The target was a glycosyl transferase from an unclassified Mesorhizobium.

Target sequence: MNCLVINLDRSVDRLAHITSEFAKIGVAFERVSAVDASHEFPLPASPHLTKSQIACSLSHRKCWQIIADGADQYGTVFEDDAVFSSDAGRFLSDYSWVPVDADIVKLETFFEKTRIGNRQIEIGNGYAVARLVGSHSGTAGYLISRSAARKLLHHTRRRISGVADHFLFDATCLTCILSRNYQLTPAICTQAQFVHLQSPLATLIQINAPHWTKGPIAKIRSEFMKAFGHCWNGTLWGTRKVGFITLGQLSPGPRNEFSACVCDAARPLLAGGATQGRTAPHSPQLPG

Starting minibinder sequence: MTREEFIEVAKAYNEGRKEPIDEEDVEIIEDKLLDLDDRLEDGTLTEEQFENIKKQAKDYLNE

This is the structural model for those sequences.
């Protein structure tokens, strides 16, 4: 079983970056050639998607196929702009920490607020996994079961209807709604574009938003909501930003620049699941 | 689609697990469905998108 990395053939600088990141954590990876947005696609796609978005989703689909056809219960998928924390190697060398029947464990933080379960499964050294209840953008790093990979392949078998993180981490997508998804806290990776938004002295920021309750809903208008009538408290989860532990200097990504390659510039800057979702990054701090 | 029908979709989607869906899974699914309703009310989810979600769920049960 391998850590899979999506990389476009012409993106030699991004390959060099991610090769260095994996070398730093002592973990081997398998390169998966990204689908090129300039080529004909093997599946039709929704007309609102850009060619780059389609290519990104198809590239992740290639990884799902490799994992689904493999012998191992889990695999990990990374994009070539990922930056690892120093602890990442322990979680990628051995998957025994993964909760039973987990579909997906998000390894990355997008530094946005999302709903995370209050019940945590401690996995050592200050790390835990908790249910990922809300949407959490990005596909730069995740673990996925062979079973979940097969389900995503089935869901996307006839057309590409969304950006890659839509299927995995957008709470408006059926596959995300139905999956047993976890968030690793703190995260072990983030995207290179966010490295320059952090303190240079590498501060772990894990902001626990006030706990909030769904409360009773006096009236529910959607067909899905008619069956519920009354929603119980949200004491089972809270709104949080997932932290990323840094211990000094972070490696800059591929020179803090993005090309129109794998999981292109539209993907992370649109906050992922931005198919109508209003997911404003709470603290995007782009350099002037 | 009713709550019971959607839970049946979730059971079918998760068939073959060592641990079947439990109360926590159901509560999380229901929370996500409430989030869909909130997005529909505030306009960040269109009616067409909502109908597509329901159609996908029904199609999954028919497979």
């Amino acid at each position: 079983m391998n850590c899979l990395v999506i990389n476009l053939d012409r993106s030699v600088d991004r390959l060099a970056h991610i090769t260095s990141e994996f070398a730093k954590i002592g973990v081997a990876f398998e390169r998966v050639s990204a689908v090129d947005a300039s080529h004909e696609f093997p599946l039709p796609a929704s007309p609102h998607l850009t060619k780059s978005q389609i290519a990104c989703s198809l590239s992740h689909r290639k990884c799902w196929q490799i994992i689904a056809d493999g012998a191992d219960q889990y695999g990990t998928v990374f994009e070539d702009d990922a930056v690892f924390s120093s602890d990442a190697g322990r979680f990628l060398s051995d998957y025994s920490w993964v909760p039973v029947d987990a579909d997906i464990v998000k390894l990355e933080t997008f530094f946005e607020k999302t709903r995370i379960g209050n019940r945590q499964i401690e996995i050592g050294n200050g790390y835990a996994v908790a249910r990922l209840v809300g949407s959490h953008s990005g596909t730069a790093g995740y673990l996925i079961s062979r079973s979940a990979a097969r389900k995503l392949l089935h869901h996307t078998r006839r057309r590409i209807s969304g950006v890659a993180d839509h299927f995995l981490f957008d709470a408006t997508c059926l596959t995300c709604i139905l999956s047993r998804n976890y968030q690793l806290t703190p995260a072990i990776c983030t995207q290179a574009q966010f490295v320059h938004l952090q303190s240079p002295l590498a501060t772990l920021i894990q902001i626990n938003a006030p706990h909030w309750t769904k409360g009773p809903i006096a009236k529910i208008r959607s067909e899905f909501m008619k069956a519920f009538g009354h929603c119980w408290n949200g004491t089972l989860w809270g709104t949080r930003k997932v932290g990323f532990i840094t211990l000094g200097q972070l490696s800059p990504g591929p020179r803090n620049e993005f090309s129109a390659c794998v999981c292109d510039a539209a993907r992370p800057l649109l906050a992922g699941g931005a198919t109508q979702g209003r997911t404003a990054p709470h603290s995007p701090q782009l350099p002037g | 689609m009713t709550r019971e029908e959607f839970i049946e979709v979730a059971k079918a989607y998760n068939e073959g697990r060592k641990e079947p869906i439990d109360e926590e899974d159901v509560e999380i699914i229901e929370d996500k469905l409430l989030d869909l309703d909130d997005r529909l009310e505030d306009g960040t989810l269109t009616e067409e998108q909502f109908e597509n979600i329901k159609k996908q769920a029904k199609d999954y049960l028919n497979e």

All structures and outcomes were derived by comparing predicted complexes, and none was measured.

The first mutant carried valine in place of both Phe6 and Lys32 of the binder. Phe6 had rested against target Leu174, Ile177 and Leu178, while Lys32 had touched target Val133, Ala171 and Ile177 and hydrogen-bonded to the Cys176 backbone. The model indicated impaired binding, and the starting design remained the current lead. The binder shifted, Val6 made no stable contact, and Val32 reached only target Ile177. Valine was probably too short at one or both sites.

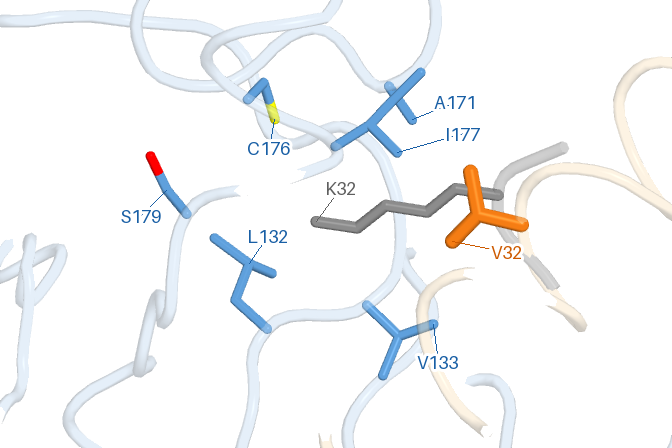
Valine (orange) in place of binder Lys32 (gray), with target residues including Ala171, Cys176 and Ile177 in blue. The close-ups each come from a single predicted structure, whose polar contacts are dashed; the text goes by what most predictions agree on, which may be fewer bonds.

The next mutant had asparagine in place of Asp31 and methionine in place of Leu45. Asp31, in helix 2, had paired with target Arg115 and Lys214 and hydrogen-bonded to Trp237; loop residue Leu45 had no lasting contact. Engagement was predicted to be roughly preserved, and neither swap was kept. Asn31 hydrogen-bonded to target Arg115 and lay against Val133 and Trp237, perhaps offsetting the lost salt bridges.

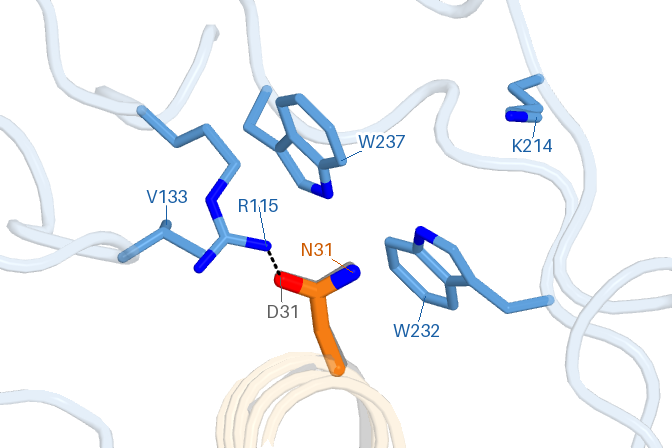
Asparagine in place of binder Asp31, near target Arg115, Lys214 and Trp237.

Glutamine in place of Glu30 was then combined with serine in place of Lys32. Only the lysine had held the target consistently, notably at the Cys176 backbone. Computed binding was much weaker, and the current lead stood. Ser32 touched only target Ile177, and in the shifted pose binder Lys18 lost its hydrogen bond to target Asp101. Serine, although polar, probably lacked the necessary reach.

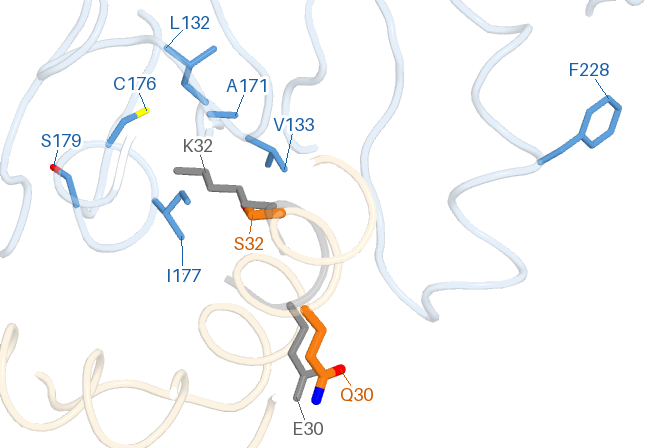
Serine in place of binder Lys32 and glutamine in place of Glu30, with target Cys176, Ile177 and Phe228.

Another mutant put leucine in place of Lys18 and serine in place of Gln49. Lys18, in a loop, had contacted target Val100 and bonded through its backbone to Asp101; Gln49 had no regular partner. The model suggested lower affinity, and both swaps were dropped. Leu18 kept the backbone bond but lost target Val100 as the binder moved, which may explain the decline.

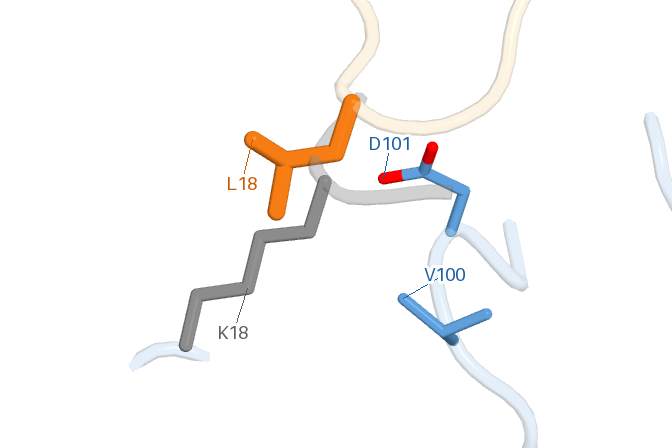
Leucine in place of binder Lys18, beside target Val100 and Asp101.

Valine in place of Glu19 came with glutamate in place of Gln56. The Glu19 backbone had bonded to target Asp101, while Gln56, in helix 3, had grazed target His155 and Leu174. The pair enhanced predicted affinity, and this mutant became the current lead. Val19 kept that bond, added a backbone bond to target Arg180, and nestled against Val100 and Arg180; Glu56 stayed peripheral. Trading an acid near target Asp101 for a compact nonpolar group plausibly helped, although neither swap was tested alone.

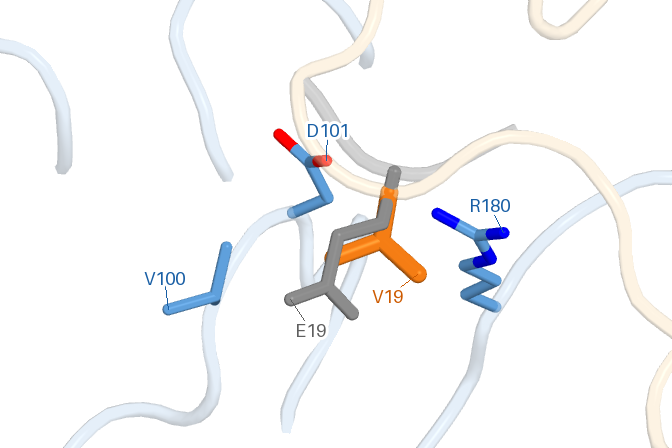
Valine in place of binder Glu19, with target Val100, Asp101 and Arg180.

The following mutant carried histidine in place of Asn14 and arginine in place of Lys32. Asn14, in helix 1, had only brushed target Leu178 and Arg180 in the current lead, and Lys32 had bonded to target Cys176. It was expected to bind better, and both swaps were carried forward. Arg32 hydrogen-bonded to the target backbone at Leu132, Val133, Cys176, Ile177 and Ser179, while His14 bonded to the target Leu178 backbone and leaned on Arg180. Arginine's broad guanidinium group suits clustered carbonyls, which may have outweighed repulsion from nearby target Arg131, though histidine could also have contributed.

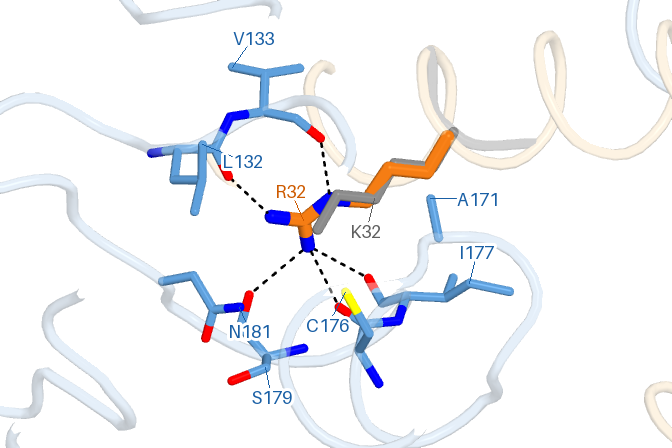
Arginine in place of binder Lys32, among target Leu132, Val133, Cys176, Ile177 and Ser179.

Glycine in place of Glu30 was paired with phenylalanine in place of Arg32. Glu30 had skimmed target His230, and Arg32 had made the backbone network just described. The model indicated severely impaired binding, so the current lead was retained. No reliable complex emerged. Phenylalanine's side chain cannot donate hydrogen bonds, and glycine may also have destabilized helix 2.

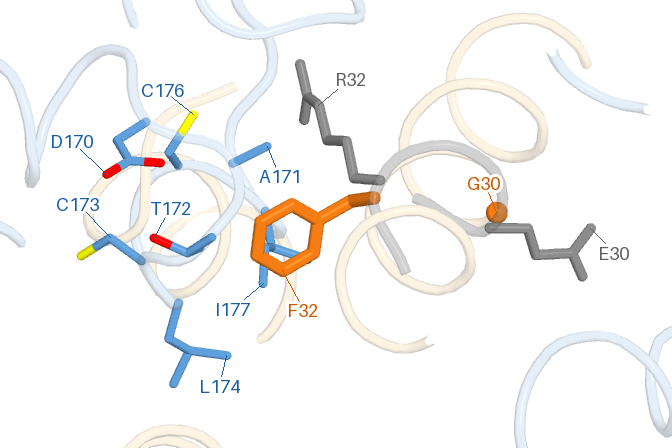
Phenylalanine in place of binder Arg32 and glycine in place of Glu30, overlaid on the earlier pose near target Ala171, Cys176 and Ile177.

Next came glutamine in place of Tyr13 and tyrosine in place of Glu24. Tyr13 had lain against target Lys151 and Leu178, and Glu24 had formed salt bridges with target Arg119 and Arg131. Modelled engagement was essentially preserved, and the swaps were not adopted. Gln13 retained only a backbone bond to target Lys151, while Tyr24 settled against both arginines and target Leu236. New packing, with hydrogen bonds gained elsewhere, may have balanced the losses.

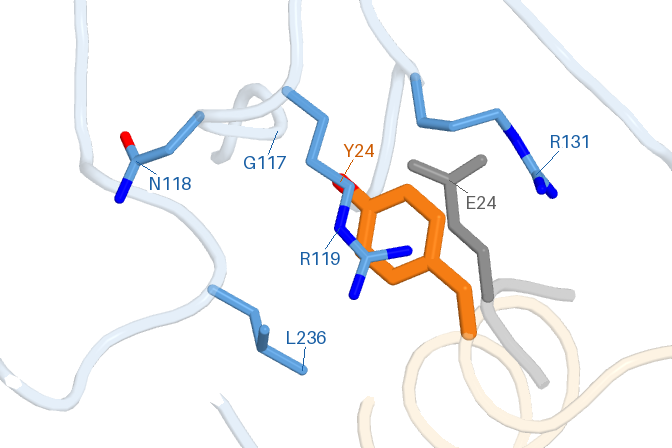
Tyrosine in place of binder Glu24, beside target Arg119, Arg131 and Leu236.

A further mutant had tryptophan in place of Phe6 and aspartate in place of Glu15. Phe6 by then made only glancing contact with target Leu174, and loop residue Glu15 had no persistent partner. Predicted binding was stronger, making this the current lead. Trp6 pressed against target Leu174, while Asp15 remained unengaged. Elsewhere, binder Asp31 gained a salt bridge to target Arg221, and binder Arg39 a hydrogen bond to target Thr172. The larger ring probably reached the hydrophobic surface better, although its effect was not isolated.

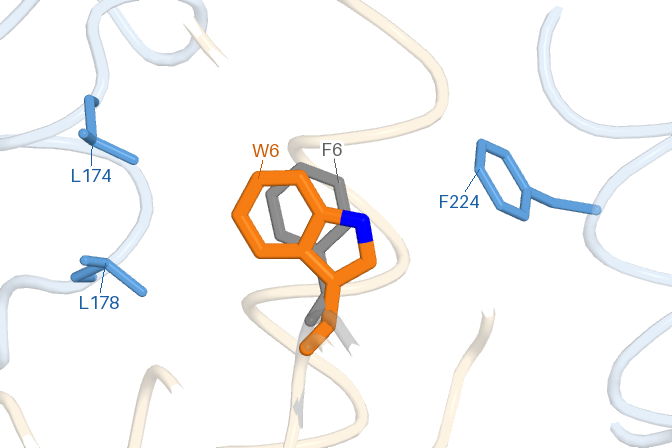
Tryptophan in place of binder Phe6, with target Leu174, Leu178 and Phe224.

Phenylalanine in place of Leu33 accompanied glutamine in place of Arg39, both in helix 2. Leu33 had touched target Ile177, while Arg39 had paired with target Asp170 and hydrogen-bonded to Thr172. The swaps reduced computed affinity and were discarded. Phe33 still met target Ile177, but Gln39 scarcely reached Thr172, and binder Trp6 lost target Leu174. Loss of the charge pair was a likely contributor.

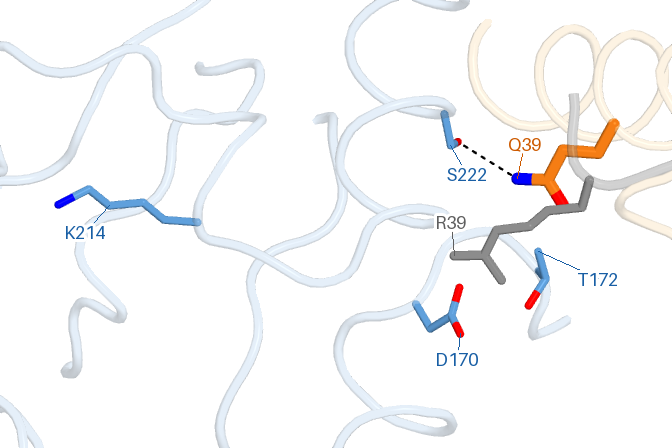
Glutamine in place of binder Arg39, near target Asp170 and Thr172.

Isoleucine in place of Arg32 was tested with methionine in place of Leu34. Arg32 had bonded to the target backbone, and Leu34 had rested on target Phe224. This mutant was expected to bind far worse and was set aside. It could not be placed with confidence, possibly because isoleucine offered neither arginine's reach nor its hydrogen-bond donors.

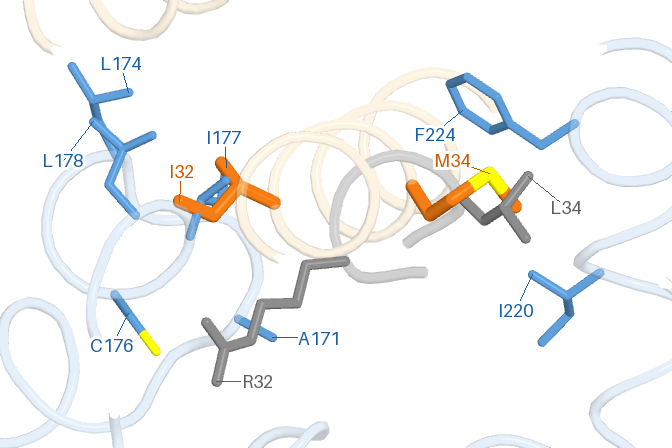
Isoleucine in place of binder Arg32 and methionine in place of Leu34, overlaid on the earlier pose near target Cys176, Ile177 and Phe224.

Asparagine in place of His14 and lysine in place of Arg32 restored the starting residues at those sites. His14 had contacted target Leu178 and Arg180, and Arg32 had bridged the target segments around Val133 and Ile177. The model indicated impaired binding, and the current lead was unchanged. Asn14 bonded to target Leu178 but lost Arg180, while Lys32 hydrogen-bonded only to target Cys176. This supported the histidine and arginine pair without separating their contributions.

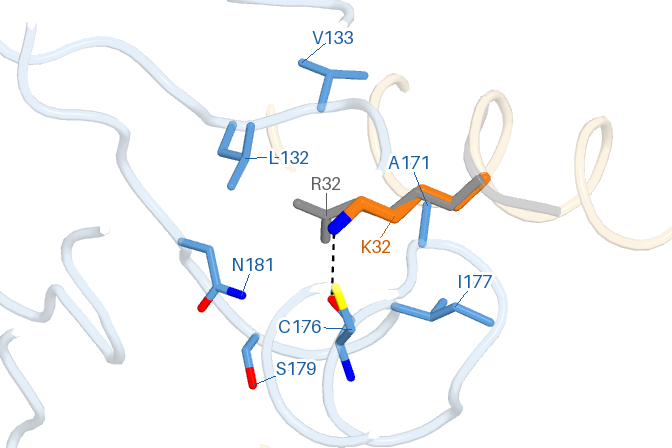
Lysine in place of binder Arg32, among target Val133, Cys176, Ile177 and Ser179.

Leucine in place of Arg32 was joined by tryptophan in place of Tyr60. Arg32 had supplied its hydrogen-bond network, and Tyr60, in helix 3, had lain on target Leu178. The model suggested far lower affinity, and neither swap was retained. No dependable pose was available to explain this, but leucine's inability to make those bonds was a plausible cause.

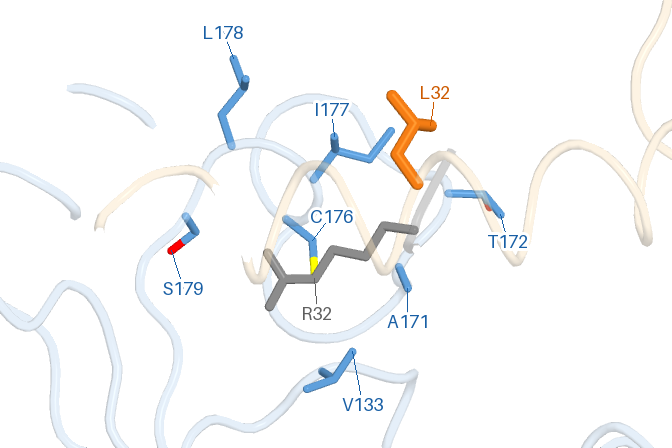
Leucine in place of binder Arg32, overlaid on the earlier pose near target Val133, Cys176 and Ile177.

Another mutant had tryptophan in place of both Arg32 and Leu33. Each had touched target Ile177, the arginine also bonding to the surrounding backbone. Predicted engagement was greatly impaired, and the swaps were rejected. In a shifted pose, Trp32 bonded to the target Ala171 backbone and contacted Leu174 and Ile177, while Trp33 found no stable partner. The bulky rings apparently could not replace arginine's network.

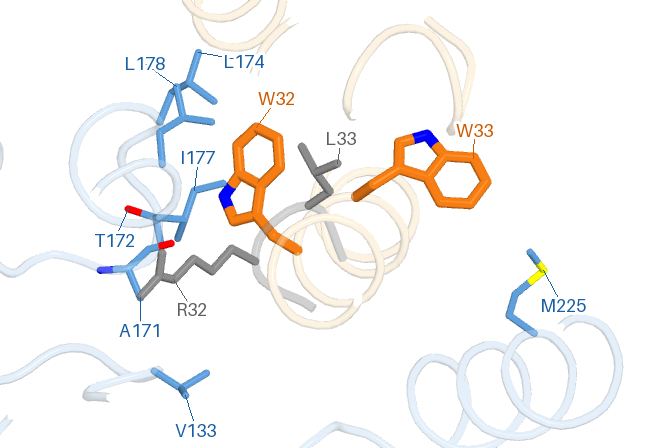
Tryptophan in place of binder Arg32 and Leu33, with target Ala171, Leu174 and Ile177.

The best design overall carried Trp6, His14, Asp15, Val19, Arg32 and Glu56. It had a confidently modelled interface and was predicted to bind far better than the starting design.

Final sequence: MTREEWIEVAKAYHDGRKVPIDEEDVEIIEDRLLDLDDRLEDGTLTEEQFENIKKEAKDYLNE

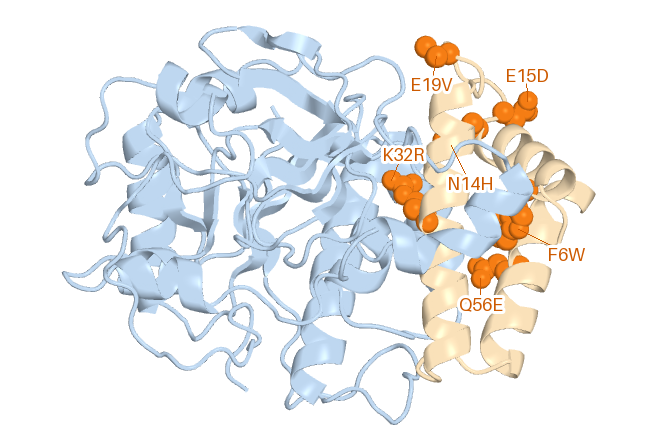
The final complex, with the target pale blue, the binder pale orange and side chains differing from the start as orange spheres.

The predictions most consistently favored a long hydrogen-bond donor at binder position 32, preferably arginine, reaching the target backbone around Val133 and Cys176. Every mutant with a short, aliphatic or aromatic residue there fared worse, though each carried a second swap. They also favored, as members of paired swaps, a large aromatic at binder position 6 against target Leu174, histidine at 14 and valine at 19 against target Arg180, lysine at 18 beside target Val100, and arginine at 39 opposite target Asp170. Binder acids at 24, 25, 31 and 35 complemented target arginines, although tyrosine at 24 and asparagine at 31 were tolerated. The changes to avoid, by these predictions, were those that shrank binder position 6, removed the charge at 18 or 39, or above all gave up the hydrogen-bond network at 32.